# Fitting a minibinder to a PA2169 family helical bundle

This site poses a mixed chemical problem: aromatic and other oily side chains sit on helices among lysines, arginine and acids. A binder has to cover the nonpolar surface without burying a charge that has no partner. The target is a PA2169 family four-helix-bundle protein from a Gammaproteobacteria bacterium, and the binder is a 75-residue, three-helix miniprotein.

Target sequence: MNEAKTISTLNNLIETCKDGEQGFLDCAEQVTDKGIKSKLEERAHRCAEGVRELQEQVKQLGEEPETSSSTTGTMHRGWVNFKAKITAQSDKSILEEVERGEDIALKSYRKALDADLPADIHKIVERQYKGVEQNYKEVREMRERATSPRSPR

Starting binder: DDDDEEELERLIRRFERMLRYLRRQRDRNPNRPEYDRAIRILERALRILERNDPDGFEEMDDLLDEFIEIYAILR

Folding the sequences together gives this model.
Amino acid sequence: MNEAKTISTLNNLIETCKDGEQGFLDCAEQVTDKGIKSKLEERAHRCAEGVRELQEQVKQLGEEPETSSSTTGTMHRGWVNFKAKITAQSDKSILEEVERGEDIALKSYRKALDADLPADIHKIVERQYKGVEQNYKEVREMRERATSPRSPR
Amino acid sequence: DDDDEEELERLIRRFERMLRYLRRQRDRNPNRPEYDRAIRILERALRILERNDPDGFEEMDDLLDEFIEIYAILR
Repeated sequence: MNEAKTISTLNNLIETCKDGEQGFLDCAEQVTDKGIKSKLEERAHRCAEGVRELQEQVKQLGEEPETSSSTTGTMHRGWVNFKAKITAQSDKSILEEVERGEDIALKSYRKALDADLPADIHKIVERQYKGVEQNYKEVREMRERATSPRSPR
Repeated sequence: DDDDEEELERLIRRFERMLRYLRRQRDRNPNRPEYDRAIRILERALRILERNDPDGFEEMDDLLDEFIEIYAILR
């Protein structure tokens, strides 16, 4: 039945968004540029809003929603954070890790939109997907601006 | 730094926990060779973490990218 699959799909997205939320917060603590830090913190807040929206849909279907990030995401963030501390990574390198996380999120949303979701839920997921696409573009632009202009192209 | 060593130990324990989980899943799913590949990746990753040698850190990035892709197939 579509209801159980719908709940599973939403819970997978919730995990993805929790990974994104924590990922943005961790990277915000690591970057040195205050503008980049502020933007990453704003993205974490938007992830949290998206999580609550998806959790409400799971609750309306009569189940308790996912509340935590994924195990693989936690492993990956733990490694990235440890590496960044001991290698003194640049803001550009930190933003590259954010882009990798956003690419994962985009893939998760595309997979969810390919599922046979009820129309009202599909509409929510599609709107969130478009927001993640915009986030990805903005992160890429920040990373490119973090590159020193010393070397003409 | 003492905080760095504690963080590394927590990371190692996290990877070890996933490795134990994957070994149990392999035993339950003998027709899924992706479990063997995921296990080999984590075993290599753990060796890099346990040695804590920066020379292995670039390899670690590649290992985790591959692991995440394989794990997504297994979920």

Every structure and every change in binding below is a computed prediction, with no measurement to confirm it. Each mutant is built from, and compared with, the best design so far, which I call the working design.

## Helix 3 and the charged rim

The first mutant has aspartate in place of Asn52, histidine in place of Asp61 and tryptophan in place of Phe67. Its predicted affinity is far lower than the starting design's. In the start, binder Asp61 hydrogen-bonds to target Trp79 and pairs with Lys83, Phe67 rests on target Thr72 and Met75, and Asn52 grazes target Phe82. Losing the acid or crowding that packing could hurt, but the mutant has no reliable pose to inspect.

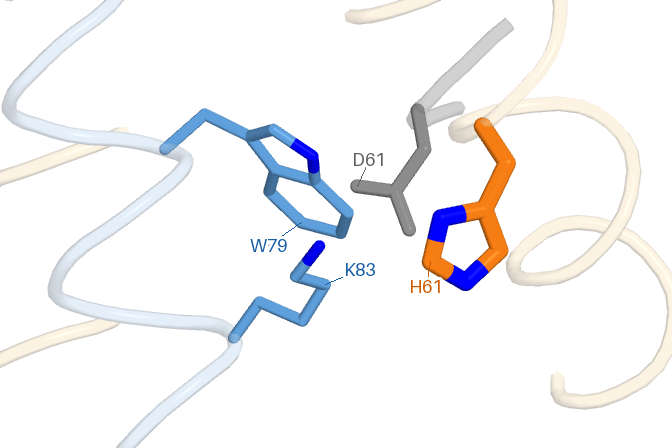
Histidine in place of Asp61 near target Trp79 and Lys83, with the old side chain gray, the new one orange and target residues blue. Here and below, any dashes link polar atoms that lie close in one sampled model; only those that persist from model to model count as bonds in the text.

Valine in place of Asp65 may, by prediction, make the binder more potent. The aspartate forms a salt bridge with target Arg100, whereas valine packs against that side chain. Binder Asp61 takes up the pairing with Arg100, and Ile68 gains contact with target Ile104. The likely benefit is extra nonpolar packing with the arginine still compensated. This becomes the working design.

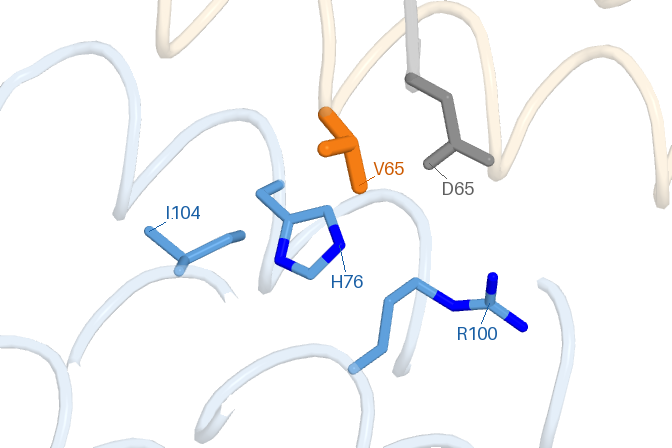
Valine in place of Asp65, with target His76, Arg100 and Ile104.

So, lysine in place of Arg75 versus the working design: they are predicted to bind about the same. At the binder's tail, lysine keeps the salt bridge to target Glu15 but drops the hydrogen bond to Asn12. Elsewhere, binder Asp4 loses contact with target Ile86. Either positive side chain seems adequate, and arginine stays for now.

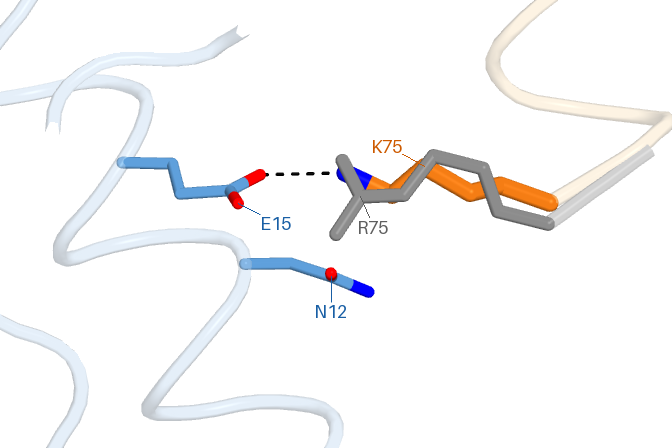
Lysine in place of Arg75, with target Asn12 and Glu15.

With methionine in place of Glu7, methionine in place of Ala72 and lysine in place of Arg75, the binder is predicted to engage the target more strongly. Binder Met7 gives up a salt bridge to target Lys85 and lies against Asn81 and Phe82. Where alanine only brushes target Lys111, binder Met72 packs against Ser108 and makes a backbone hydrogen bond to Lys111. Binder Lys75 reaches both Asn12 and Glu15 here. Since lysine alone is neutral, one or both methionines probably supply the gain. All three swaps carry forward.

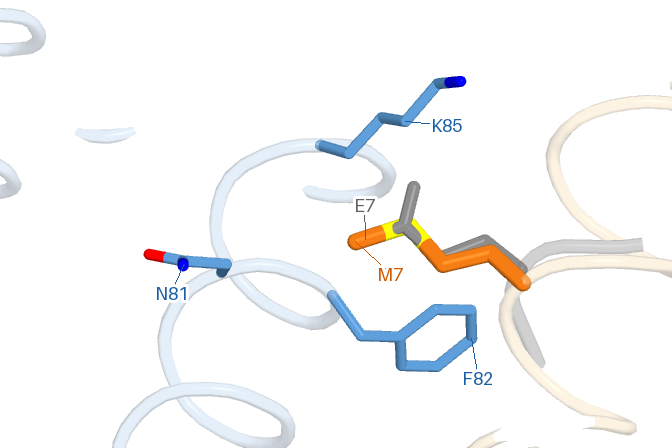
Methionine in place of Glu7, with target Asn81, Phe82 and Lys85.

## The central face and its flanks

Next come phenylalanine in place of Arg14, isoleucine in place of Met18 and valine in place of Leu49. Predicted affinity is lower. Binder position 14 still meets target Thr74 and Met75, position 18 meets Thr71 and Met75, and position 49 meets Trp79. Binder Leu64 even adds contact with target Met75, so the contacts don't explain the loss. The working design stands.

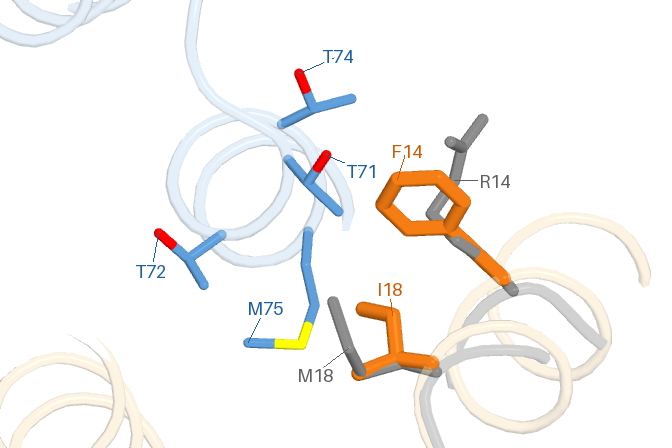
Isoleucine in place of Met18 and phenylalanine in place of Arg14, with target Thr71, Thr72, Thr74 and Met75.

Arginine in place of Glu69 is expected to leave the binder less potent. This helix 3 glutamate pairs with target Lys107, despite lying near the acidic Asp103, while arginine finds no stable partner. The Lys107 salt bridge appears to outweigh any repulsion from Asp103, so glutamate stays.

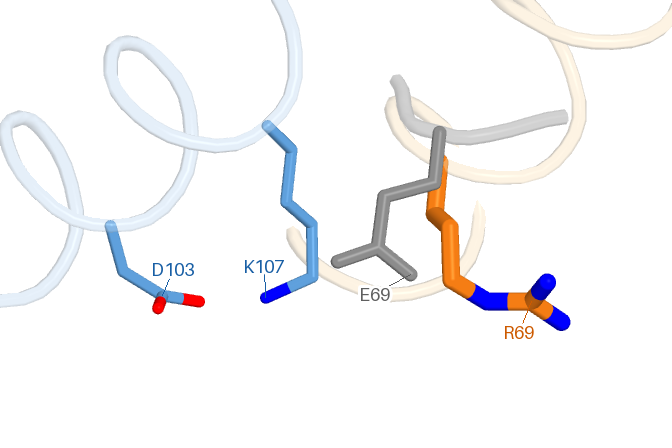
Arginine in place of Glu69, with target Asp103 and Lys107.

Take arginine in place of Leu11, isoleucine in place of Met60 and valine in place of Ile68: this mutant is predicted to bind far more weakly. In the working design, Leu11 nestles against target Gly78, Trp79 and Phe82, Met60 touches Trp79, and Ile68 covers His76 and Ile104. A charge in Leu11's oily spot is a plausible culprit, but with no dependable pose and three swaps together, that is only an inference.

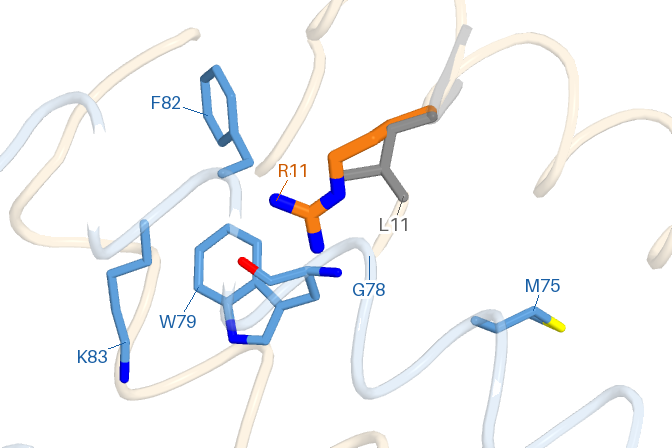
Arginine in place of Leu11, laid onto the earlier design's pose, with target Met75, Gly78, Trp79, Phe82 and Lys83.

The mutant with methionine in place of Arg14, threonine in place of Phe15 and proline in place of Val65 engages the target far less strongly in the prediction. Binder Met14 keeps the arginine's neighbors, but threonine hardly reaches target Met75, which the phenylalanine covers. Proline loses the packing on target Arg100 and may distort helix 3, where Phe57 lets go of target Lys83 and Phe67 of target Met75. Nothing is kept.

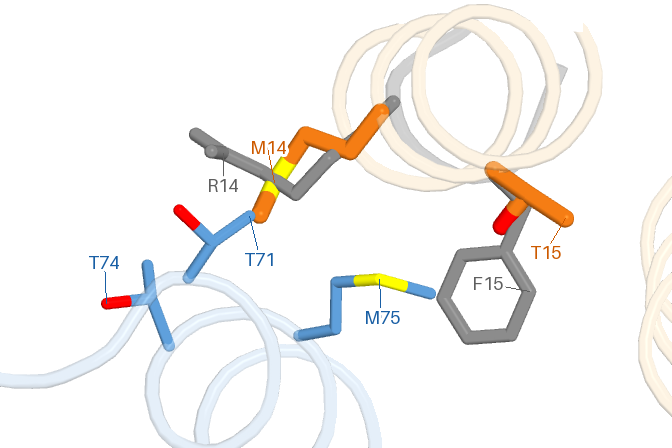
Methionine in place of Arg14 and threonine in place of Phe15, with target Thr71, Thr74 and Met75.

## The amino terminus and the aromatic patch

For serine in place of Asp1, alanine in place of Asp4 and phenylalanine in place of Met60, predicted affinity is higher. Binder position 1 has no lasting contact either way. Ala4 surrenders the salt bridge to target Lys85 and only skims Phe82, Lys85 and Ile86. Binder Phe60 meets target Trp79 as methionine does, perhaps fitting the indole better with its flat ring. No swap can be credited alone, and all three join the working design.

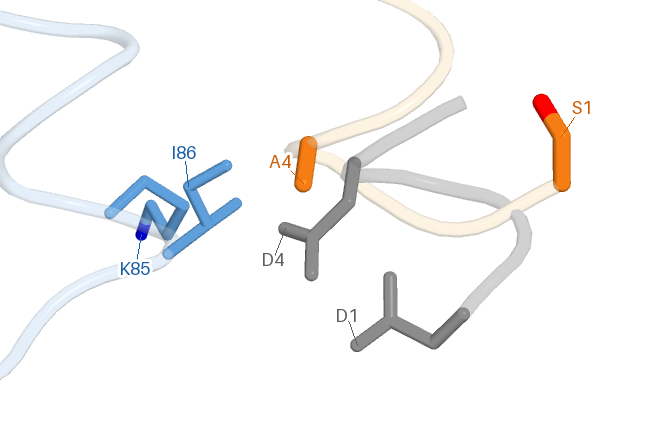
Alanine in place of Asp4 and serine in place of Asp1, with target Lys85 and Ile86.

Phenylalanine in place of Leu8, histidine in place of Asn52 and arginine in place of Met72 may render the binder far less potent, according to the prediction. Binder position 8 still lies on target Phe82, while His52 loses the asparagine's faint contacts. Arg72 trades packing on target Ser108 for glancing contact with Asn12, Ser108 and Lys111. A positive charge near that lysine could be unfavorable, though the larger ring at 8 may also fit poorly.

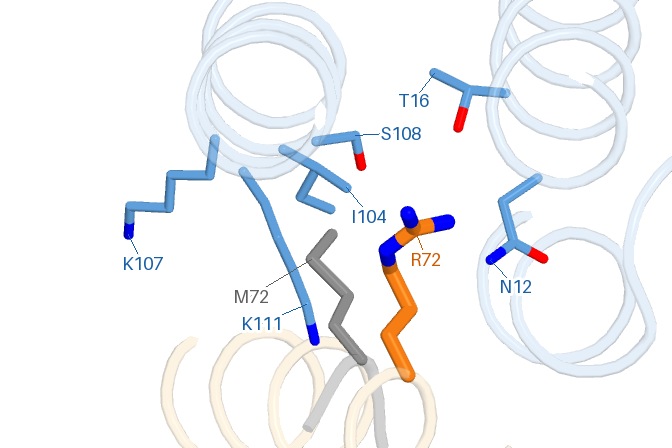
Arginine in place of Met72, with target Asn12, Thr16, Ile104, Lys107, Ser108 and Lys111.

So, glutamate in place of Leu49, methionine in place of Phe60 and lysine in place of Tyr71: computed binding is far weaker. Binder Glu49 scarcely reaches target Trp79, and Lys71 scarcely reaches target Thr72, both of which the old residues pack against. Binder Met60 still touches Trp79, but Leu11 loses target Phe82 while Leu42 gains target Met75. Putting charges where nonpolar surfaces meet probably contributes.

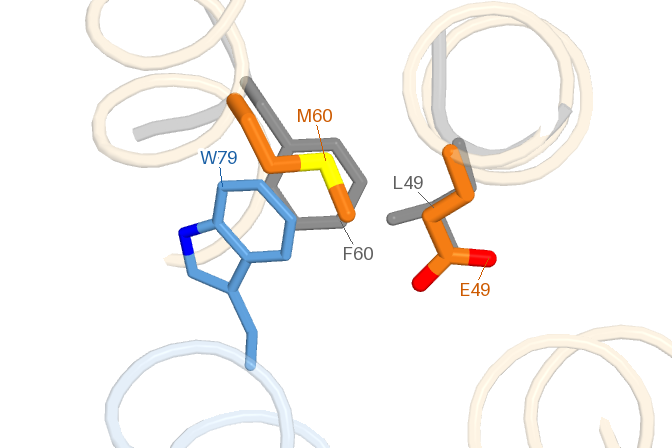
Methionine in place of Phe60 and glutamate in place of Leu49, with target Trp79.

With arginine in place of Glu6, histidine in place of Asn29 and arginine in place of Asp55, the binder is predicted to engage the target about as strongly as before. None of these binder positions holds a steady contact before or after, which probably explains why even charge reversals pass. The working design is unchanged.

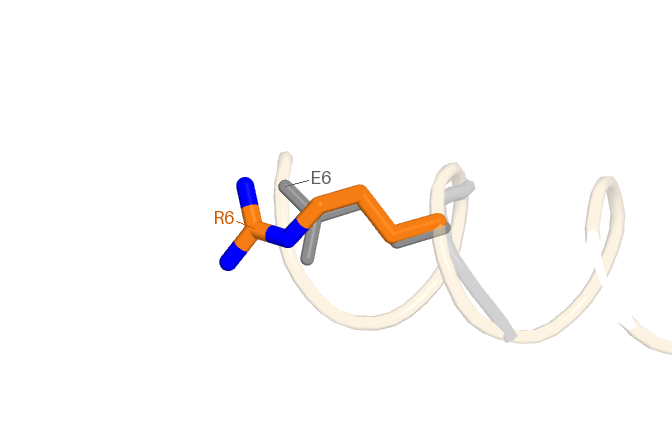
Arginine in place of Glu6, with no target residue close enough to be drawn.

## Across the helix 1 and helix 3 face

Now try lysine in place of Arg14, isoleucine in place of Leu49 and phenylalanine in place of Met72. Predicted affinity is lower. Binder Lys14 keeps the charge but loses most of the packing against target Thr74 and Met75. Binder Ile49 still meets target Trp79, and Phe72 meets Ser108, adding a backbone hydrogen bond to Lys111. The thinner contact at 14 is one possible cause.

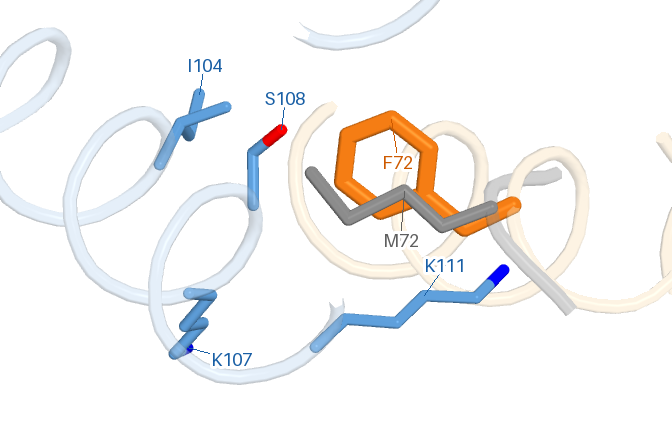
Phenylalanine in place of Met72, with target Ile104, Lys107, Ser108 and Lys111.

Tyrosine in place of Leu11, leucine in place of Phe15 and tyrosine in place of Met18 are expected to make the binder far less potent. Binder Tyr11 hydrogen-bonds to the backbone of target Met75 but abandons Phe82, while positions 15 and 18 keep their partners. Binder Arg14 loses target Thr74, and Phe57 loses Lys83 and Thr87. The bulkier rings may be shifting the binder on its site.

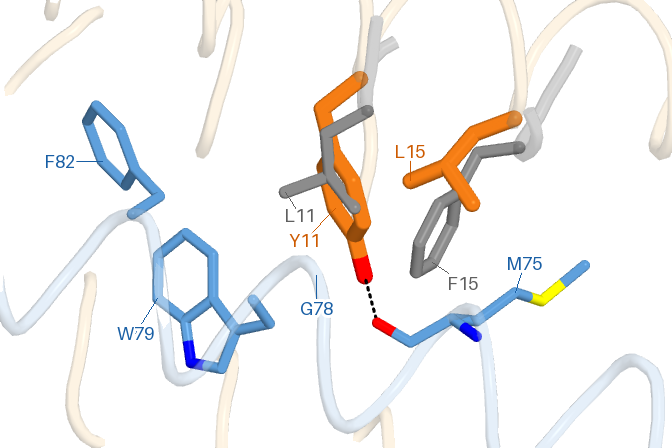
Tyrosine in place of Leu11 and leucine in place of Phe15, with target Met75, Gly78, Trp79 and Phe82.

Compare leucine in place of Arg14, valine in place of Phe60 and leucine in place of Ile68 with the working design: the mutant is predicted to bind more weakly. All three binder positions keep their partners, and Leu68 adds target Thr72. However, binder Leu11 loses target Phe82, and Phe57 loses Lys83 and Thr87. Gains elsewhere apparently fail to offset looser packing around the aromatic patch.

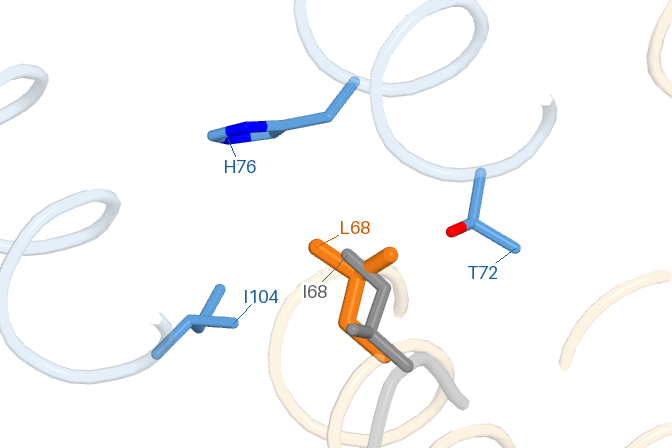
Leucine in place of Ile68, with target Thr72, His76 and Ile104.

The mutant with asparagine in place of Asp61, tyrosine in place of Ile68 and arginine in place of Glu69 is modelled as engaging the target far less strongly. Binder Asn61 keeps the hydrogen bond to target Trp79 but cannot form salt bridges with Lys83 and Arg100. Tyr68 hydrogen-bonds to target His76 but leaves Ile104, and Arg69 again loses Lys107. That last swap is unfavorable alone, and the others probably deepen the loss.

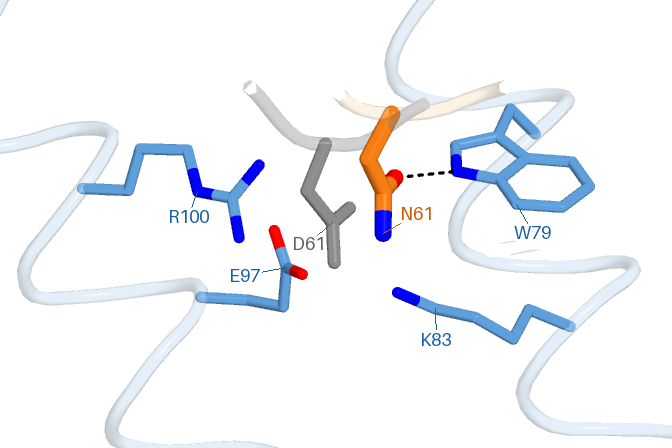
Asparagine in place of Asp61, with target Trp79, Lys83, Glu97 and Arg100.

## What this target wants

The best design overall carries Ser1, Ala4, Met7, Phe60, Val65, Met72 and Lys75. It has a confidently modelled interface and is predicted to bind far better than the start.

Final binder: SDDAEEMLERLIRRFERMLRYLRRQRDRNPNRPEYDRAIRILERALRILERNDPDGFEEFDDLLVEFIEIYMILK

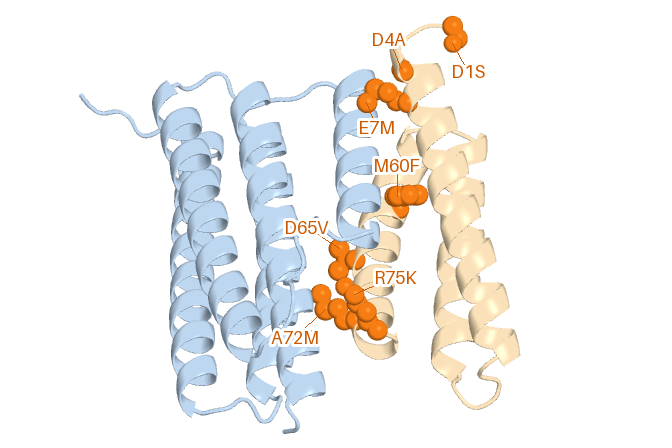
The final complex, with the target pale blue, the binder pale orange and side chains that differ from the start as orange spheres.

The predictions favor close nonpolar packing over target Met75, Trp79 and Phe82. Binder Leu8, Leu11, Leu49, Phe57, Phe60 and Leu64 cover the aromatic pair, while Phe15, Met18, Phe67 and the long side chain of Arg14 cover Met75. Binder Ile68 and Tyr71 extend this face to target His76, Ile104 and Thr72. Most of these preferences rest on combined swaps or unchanged contacts, so hold them loosely.

At the rim, the predictions favor valine at binder position 65 and methionine at 7, 72 or both. They also favor an acid at 61 for target Lys83 and Arg100, glutamate at 69 for Lys107, and either lysine or arginine at 75 for Glu15. Avoid reversing the charge at 69 and, more tentatively, putting charges into the nonpolar face, extra bulk at 11 or proline in helix 3.